# Nanobody replacements at an interface with SdhE

The target, FAD assembly factor SdhE from Rhodospirillales: MSMAADAELEKRRKQLRFRSWHRGTQEADLIIGTFADQNVGSMDATELDLFERVLEIPDPVLYDWIIGNSAPTENMHNKVLDALLSFKYTPNKR

The starting nanobody (VHH): QVQLVESGGGLVQAGGSLRLSCAASGSSISDYPLGWYRQAPGKQRDFLAVILSDGSTAYADSVKGRFTISRDNAKNTAYLQMNSLKVEDTAVYYCAAAGPGGYGWDYWGQGTQVTVSS

The two are predicted to dock like this:
């Protein structure tokens, strides 16, 4: 892996972490942002491509899958989406 | 900044087919997800289908196998092919587009009526 490829990969990780935390609702930010904080640093370029596709899914659709109200069509699955849908997030209840 | 106009709705017999179009103007929609929803009287607006910028699709269970979302980026247009129509498919159909915010549905059309008679 070239030094230019490493720098581009780290730039993508920072961008995707930022997009994950800035979804526009507190619930989506917390779940998707926390997932990104825990997972993006270990993703290779292929996995980052998959995660970018996941983040393209409009939140009304993606959030329904996350909370289990519906499931994605089989062709939509990828390993990063599956990891997000299996992600165990426990919010601070007050 | 983007205007969406649905067309192709109308009256059709059960078992029939319709193709809805959603023409976008103002800006290109090629980089954004597009979706179709419907709303029957007295009900919430229901998700039907989404197509991502790379062509990947997902469908609600109620329409899977009968409806196909597609896009033609050269025409700045989305489509919903509806086959094997049922009376319960009667509704106003809306198209939606995500935008530069990237988080939800930023733009909606005004809707087109689909009425399925038995």
């Amino acid at each position: 892996m070239s030094m230019a490829a490493d720098a581009e990969l780290e730039k993508r990780r920072k961008q995707l972490r930022f997009r994950s935390w800035h979804r526009g609702t507190q619930e989506a930010d917390l779940i998707i942002g926390t997932f990104a904080d825990q997972n993006v640093g270990s993703m290779d370029a292929t996995e980052l491509d998959l995660f970018e596709r996941v983040l393209e899914i409009p939140d009304p659709v993606l959030y329904d899958w996350i909370i289990g109200n519906s499931a994605p069509t089989e062709n939509m699955h990828n390993k990063v989406l599956d990891a997000l849908l299996s992600f165990k997030y426990t919010p601070n209840k007050r | 900044q983007v205007q969406l106009v649905e067309s192709g709705g109308g009256l059709v017999q059960a078992g029939g087919s319709l193709r809805l179009s959603c023409a976008a103007s103002g800006s290109s929609i090629s980089d954004y997800p597009l979706g179709w929803y419907r709303q029957a009287p007295g009900k919430q607006r229901d998700f039907l289908a989404v197509i991502l910028s790379d062509g990947s699709t997902a469908y609600a269970d109620s329409v899977k196998g009968r409806f196909t979302i597609s896009r033609d980026n050269a025409k700045n247009t989305a489509y919903l092919q509806m086959n094997s129509l049922k009376v319960e498919d009667t509704a106003v159909y809306y198209c939606a587009a995500a935008g530069p915010g990237g988080y939800g549905w930023d733009y909606w059309g005004q809707g087109t009526q689909v009425t399925v008679s038995s």

The site ran from target R19 and R23, across the E56 to V61 stretch, to W65 and the T73 to M76 segment, with target R53 alongside. Nanobody CDR3 faced the R23 end and CDR2 the M76 end. Numbering is sequential along each chain, with no antibody scheme applied.

All structures and binding effects described here were predicted by computation, and none was measured. Each candidate was built on, and compared with, the best design so far, called the parent.

## CDR3 and the edge of CDR2

The first candidate combined Y59Q and Y103W. In CDR2, Y59 had a backbone hydrogen bond to target T73. In CDR3, Y103 lay against target H22 and R23 and made a backbone-to-backbone bond with target D59. The pair came out behind in the prediction. Q59 only grazed T73, while W103 kept R23 and D59 but lost H22. Either loss could have mattered.

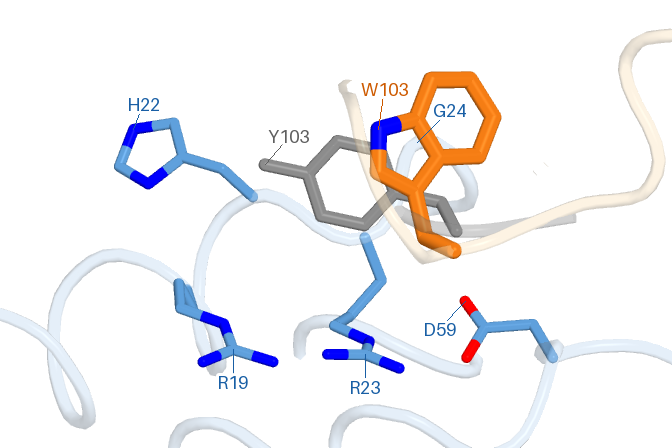
Y103W near target H22, R23 and D59, with the old side chain gray, the new one orange and target residues blue. Only one of the repeated predictions is pictured each time, with dashes for its possible hydrogen bonds; the description keeps to bonds found in a majority of the models.

G102S, Y103V and G104L rewrote that tyrosine and its flanking glycines, which brushed target L55 (G102) and P58 to P60 (G104). This candidate was expected to be a weaker binder. V103 touched target R23 and retained the D59 bond, but neither S102 nor L104 found a steady partner. Glycine permits turns that other residues resist, so the loop may have been strained.

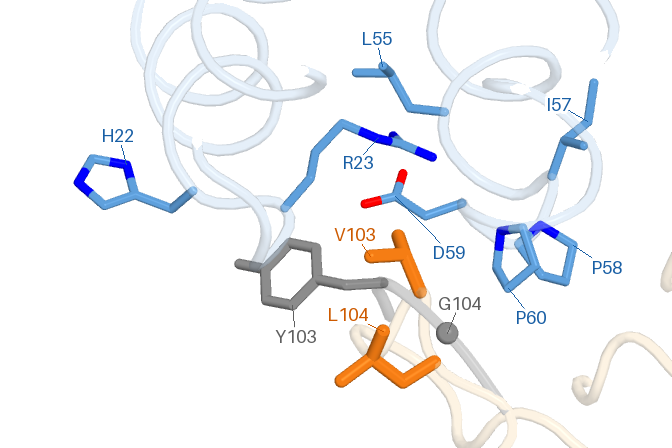
Y103V and G104L beside target R23, P58, D59 and P60.

## The CDR2 face

Y32F, S53G and A58R came together. Y32 in CDR1 had no lasting target contact, S53 hydrogen-bonded to target E56, and A58 nestled against target W65 and M76. The set came out far behind in the prediction, and no reliable binding mode emerged. A long, charged arginine in alanine's small hydrophobic space was a plausible cause, though it was not tested alone.

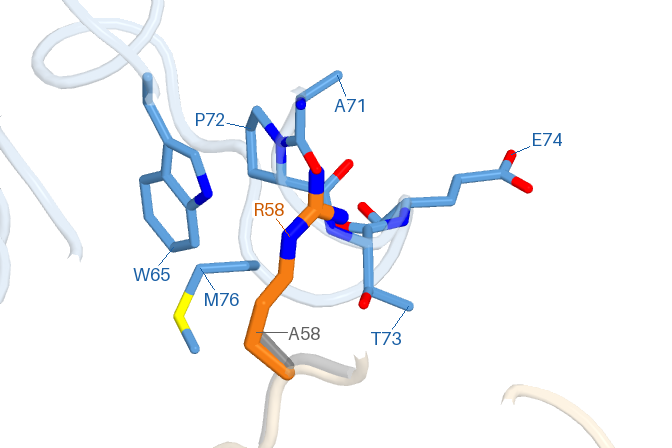
A58R laid onto the parent's pose, near target W65, T73 and M76.

Another candidate paired S56E with A58T. S56 had lightly touched target R53 and M76, next to the A58 contact with target W65. These replacements were expected to hurt badly, and the complex could not be modelled with confidence. Threonine's branch may have crowded the tryptophan, or glutamate may have sat poorly beside methionine.

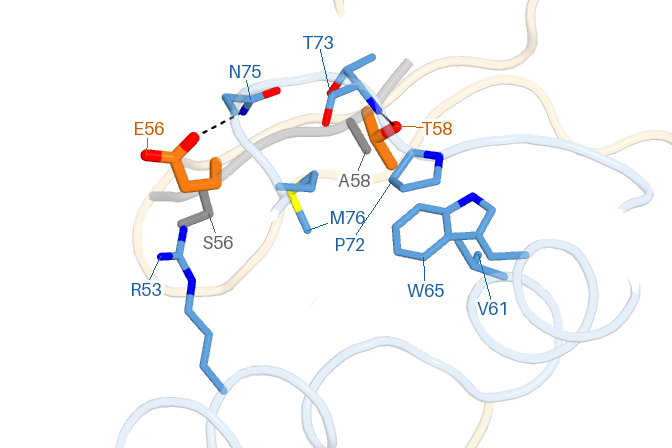
A58T and S56E near target R53, W65 and M76.

## The contacts with target D59, E56 and T73

Y103N, on its own, removed the ring that lay on target H22 and R23. It came out level with the parent in the prediction. Asparagine hydrogen-bonded to the backbone of those residues, still touched R23 and preserved the D59 bond. An aromatic side chain seemed unnecessary here.

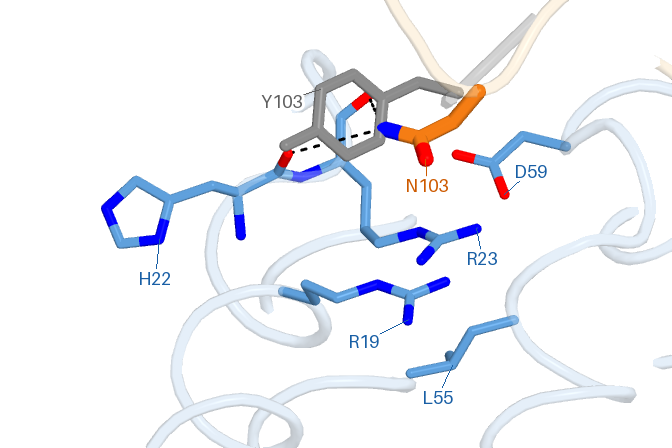
Y103N with target H22, R23 and D59.

S53D replaced the serine bonded to target E56. The result was expected to be a much weaker binder. D53 formed a salt bridge with target R53 instead, the backbone bond to target T73 passed from binder Y59 to T57, and binder Y103 reached target R19. These gains evidently did not compensate, perhaps because the new carboxylate was repelled by target E56.

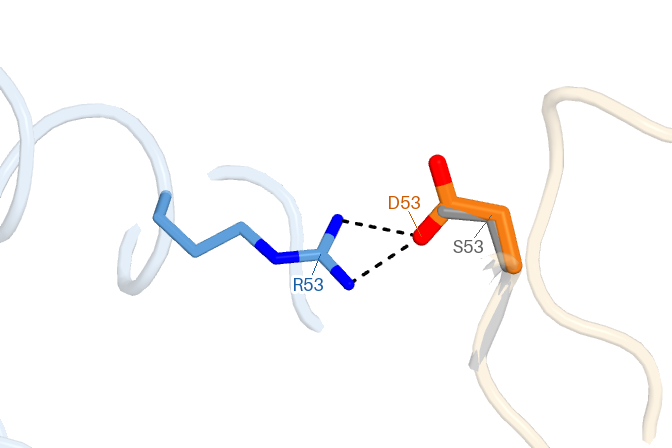
S53D beside target R53, with the old binder laid onto the new pose.

Y59H changed the residue whose backbone bonded to target T73. It was expected to make little difference. Histidine only skimmed T73, which suggested that this bond was dispensable and was probably not the main loss in the first candidate.

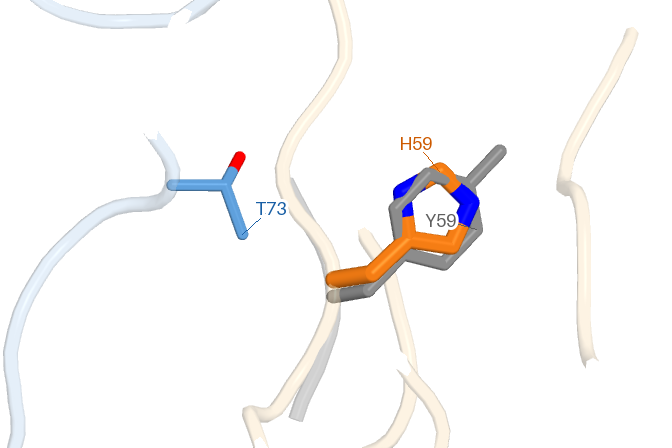
Y59H next to target T73.

P33T and S53K altered two neighbours of target E56: P33 in CDR1, which also rested on target P58, and the hydrogen-bonding S53. The candidate finished about even in the prediction. T33 kept P58, and K53 barely reached E56. Binder Y103 lost its bond to target D59, but A98 gained target P58 and the G101 backbone bonded to target R23 and E56. Those gains may have offset the losses, so serine 53 was not indispensable.

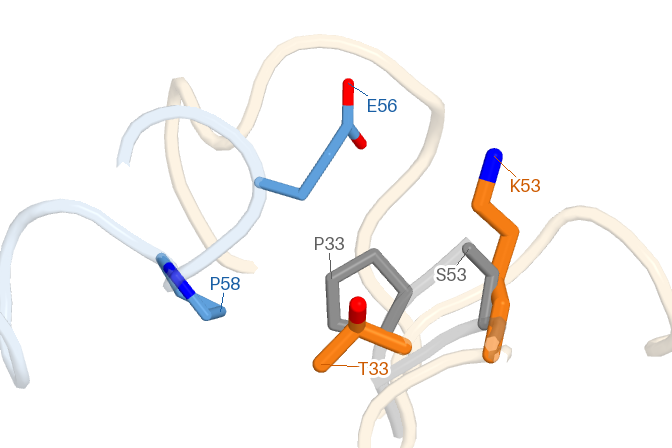
P33T and S53K near target E56 and P58.

L52K and S53L changed adjacent CDR2 residues. L52 had been tucked among target R53, I57 and M76, with S53 bonded to target E56. The prediction put this pair far behind, without a trustworthy pose. Lysine would bring a charge into a largely hydrophobic contact, and leucine could not replace serine's side-chain hydrogen bond.

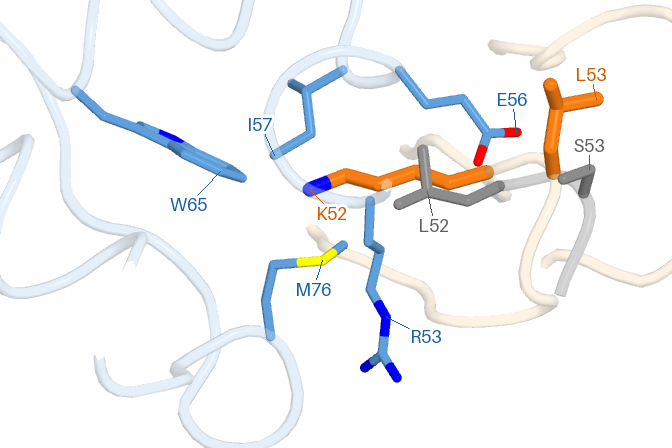
L52K and S53L laid onto the parent's pose, near target R53, E56, I57 and M76.

## CDR3 and the patch around target I57 and P58

Y103G and D106S removed the ring on target H22 and R23 and an aspartate with no steady partner. This candidate came out ahead in the prediction and became the parent. G103 kept the backbone bond to target D59, while S106 remained out of contact. Binder V50 and A98 now met target P58 and the G101 backbone bonded to target R19, although T57 lost its backbone bond to target N75. The loop may have settled closer, but neither replacement could take the credit alone.

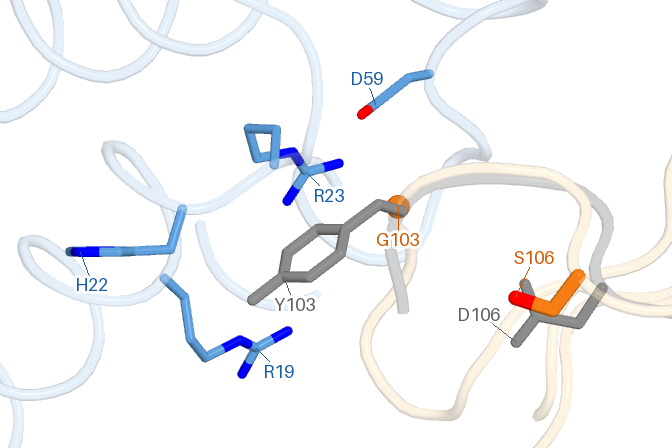
Y103G and D106S, with target R19, H22, R23 and D59.

On that parent came D54Q, G103Y and W105I. D54 had formed a salt bridge with target R53, G103 held the bond to target D59, and W105 covered target P58 and P60. The trio was expected to bind much more weakly, and its placement was uncertain. Tyrosine had been accommodated at 103 before, so suspicion fell on losing the salt bridge, the broad tryptophan surface, or both.

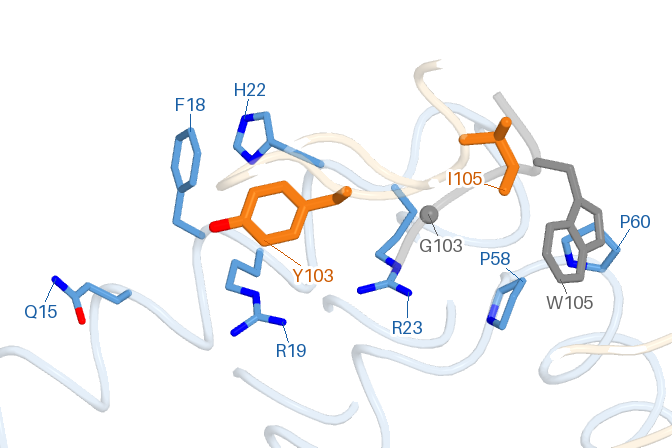
G103Y and W105I near target R23, P58 and P60.

L52K was then tried alone, where the leucine contacted target E56, I57 and M76. It fell far behind in the prediction, again with no dependable pose. This replacement was therefore enough to do the damage, probably because burying a charge against isoleucine and methionine is costly.

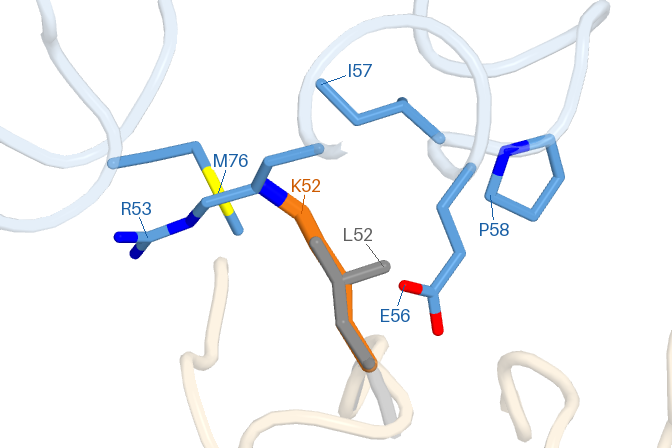
L52K laid onto the parent's pose, among target R53, E56, I57 and M76.

G102N added a side chain to a glycine that skirted target R23, L55 and E56. It was expected to hurt. N102 made no stable contact, binder A98 left target P58, and the bond from binder G101 to target R19 disappeared. As with the earlier serine, the likely problem was a changed loop shape.

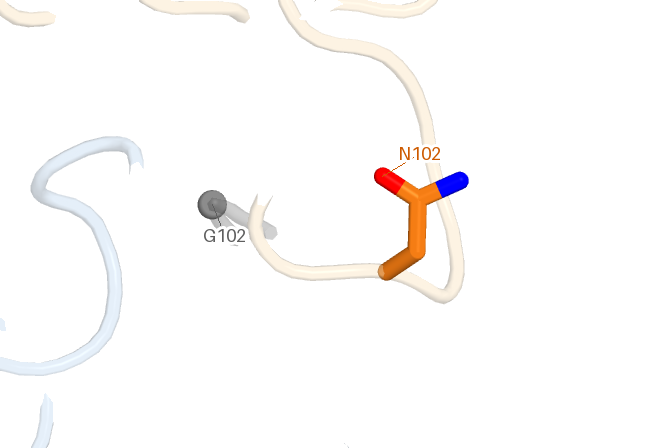
G102N, with the old binder laid onto the new pose and no target residue close enough to draw.

## Around target M76 and T73

S56I replaced a serine that by now rested on target M76. The candidate was expected to be a stronger binder and was carried forward. Isoleucine contacted both M76 and target R53, binder L52 regained R53, and binder T57 recovered its backbone bond to target N75. A larger hydrophobic side chain probably covered the methionine and the arginine's aliphatic stem better than serine could.

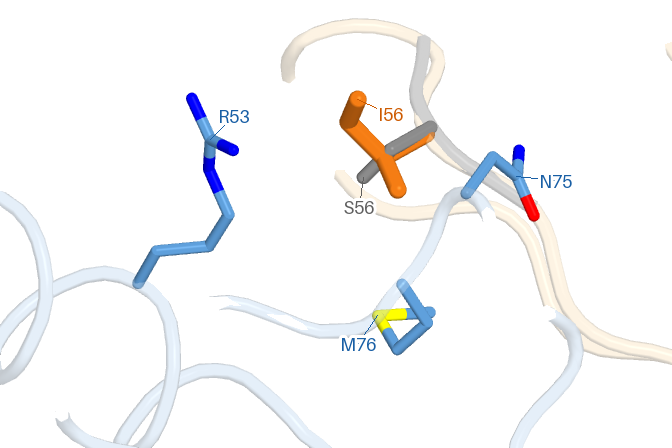
S56I with target R53, N75 and M76.

D31L, A58S and G101Q were added to that parent. D31 in CDR1 had grazed target E56, A58 sat against target W65, and the G101 backbone bonded to target R19. Together they came out ahead in the prediction, giving a new parent.

S58 touched target W65 and M76 and hydrogen-bonded to both the backbone and side chain of target T73. Q101 kept the R19 bond and also lay along that arginine, while L31 had no steady contact. Binder W105 gained target V61, and T57 lost its bonds to target N75. Serine seemed small enough to fit while adding a useful hydroxyl, but its share of the gain was not isolated.

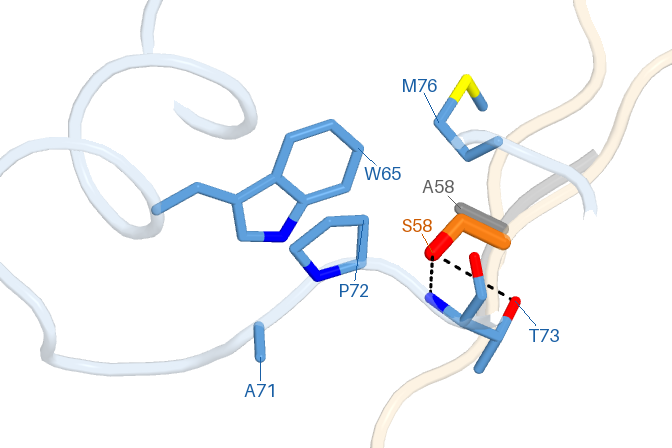
A58S beside target W65, T73 and M76.

## The CDR2 core and the tip of CDR3

L52F, D54A and P100V changed the leucine against target R53, I57 and M76, the aspartate paired with target R53, and a CDR3 proline that glanced off target E56. They were expected to hurt severely. The nanobody adopted a different pose, with F52 against target E27, L30, I31 and Y89, A54 on target I67, and V100 just reaching target Q26. A bulkier residue at 52 and the missing salt bridge could each have disfavoured the original site.

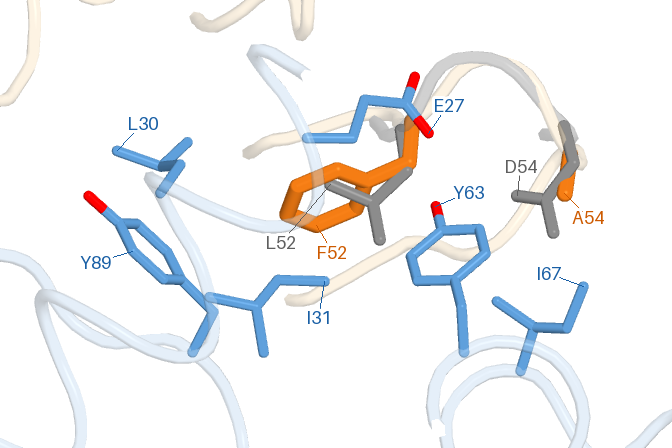
L52F and D54A with the old binder laid onto the new pose, near target E27, L30, I31, I67 and Y89.

L52D put an acid in the leucine's place among target R53, I57 and M76. It came out far behind in the prediction and yielded no convincing complex. Even the nearby arginine did not rescue it. With both charges faring badly, the position appeared to need hydrophobic contact.

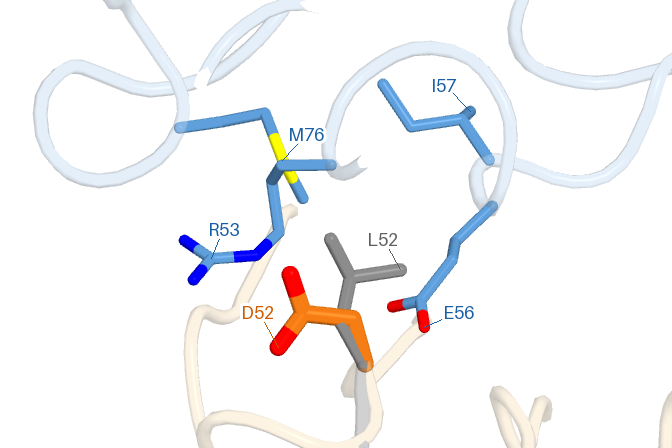
L52D laid onto the parent's pose, near target R53, I57 and M76.

G103Y restored tyrosine where glycine had offered only the backbone bond to target D59. Expected binding was essentially unchanged, and glycine stayed. The ring contacted target R19, H22 and R23 with that bond intact, but binder V50 and A98 lost target P58, and Q101 no longer lay along R19. This looked like an even trade, and a reason not to attribute the earlier gain to glycine alone.

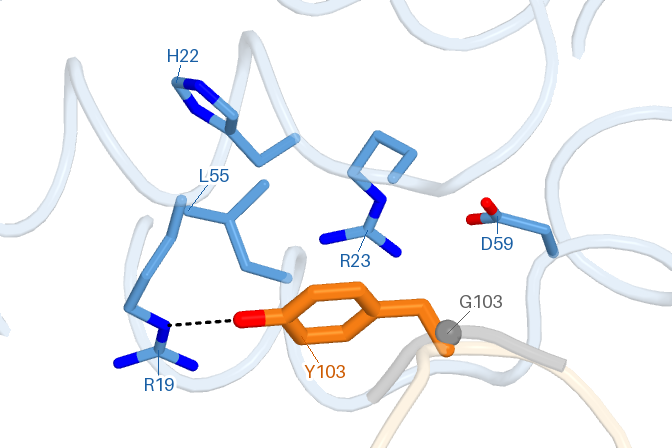
G103Y against target R19, H22, R23 and D59.

P100S replaced the proline that lightly touched target E56. It tied with the parent in the prediction and was not kept. Serine made only faint contact with target R19 and E56, consistent with a peripheral position.

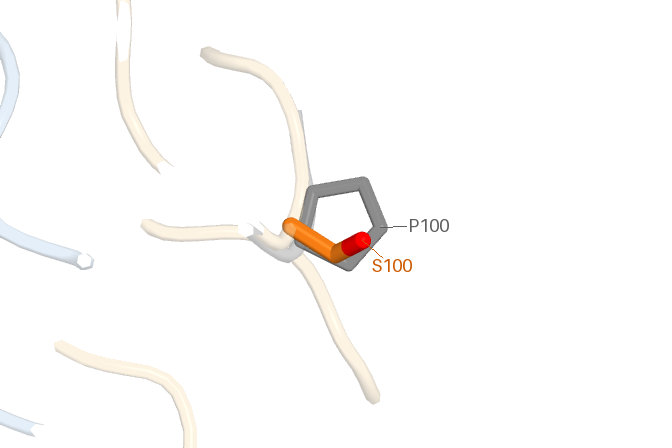
P100S, with no target residue close enough to draw.

## The whole interface

The best design carried D31L, S56I, A58S, G101Q, Y103G and D106S. It came out far ahead of the start in the prediction, with a confidently modelled interface.

Its sequence: QVQLVESGGGLVQAGGSLRLSCAASGSSISLYPLGWYRQAPGKQRDFLAVILSDGITSYADSVKGRFTISRDNAKNTAYLQMNSLKVEDTAVYYCAAAGPQGGGWSYWGQGTQVTVSS

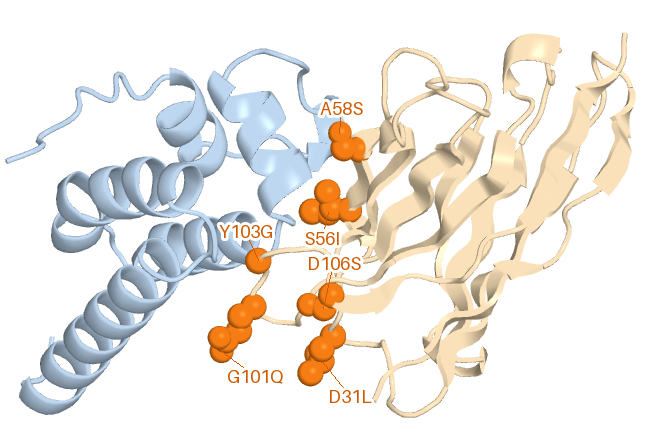
The final complex, with the target pale blue, the binder pale orange and side chains that differ from the start as orange spheres.

The predictions favored a hydrophobic CDR2 core, with leucine at binder position 52 against target R53, I57 and M76, and isoleucine at 56 over M76. Position 58 appeared to suit a small residue beside target W65, with serine also bonding to target T73. Candidates with arginine or threonine there fared badly, though always alongside other replacements.

Binder D54 paired with target R53, and W105 covered target P58, P60 and V61, supported by P33, F47, V50 and A98. Both D54 and W105 looked worth keeping, although neither was replaced alone. In CDR3, the predictions favored glycine at 102 and backbone bonds from 101 to target R19 and from 103 to target D59, while tolerating several side chains at 103. The clearest things to avoid were a charge of either sign at binder position 52 and aspartate at 53, beside target E56.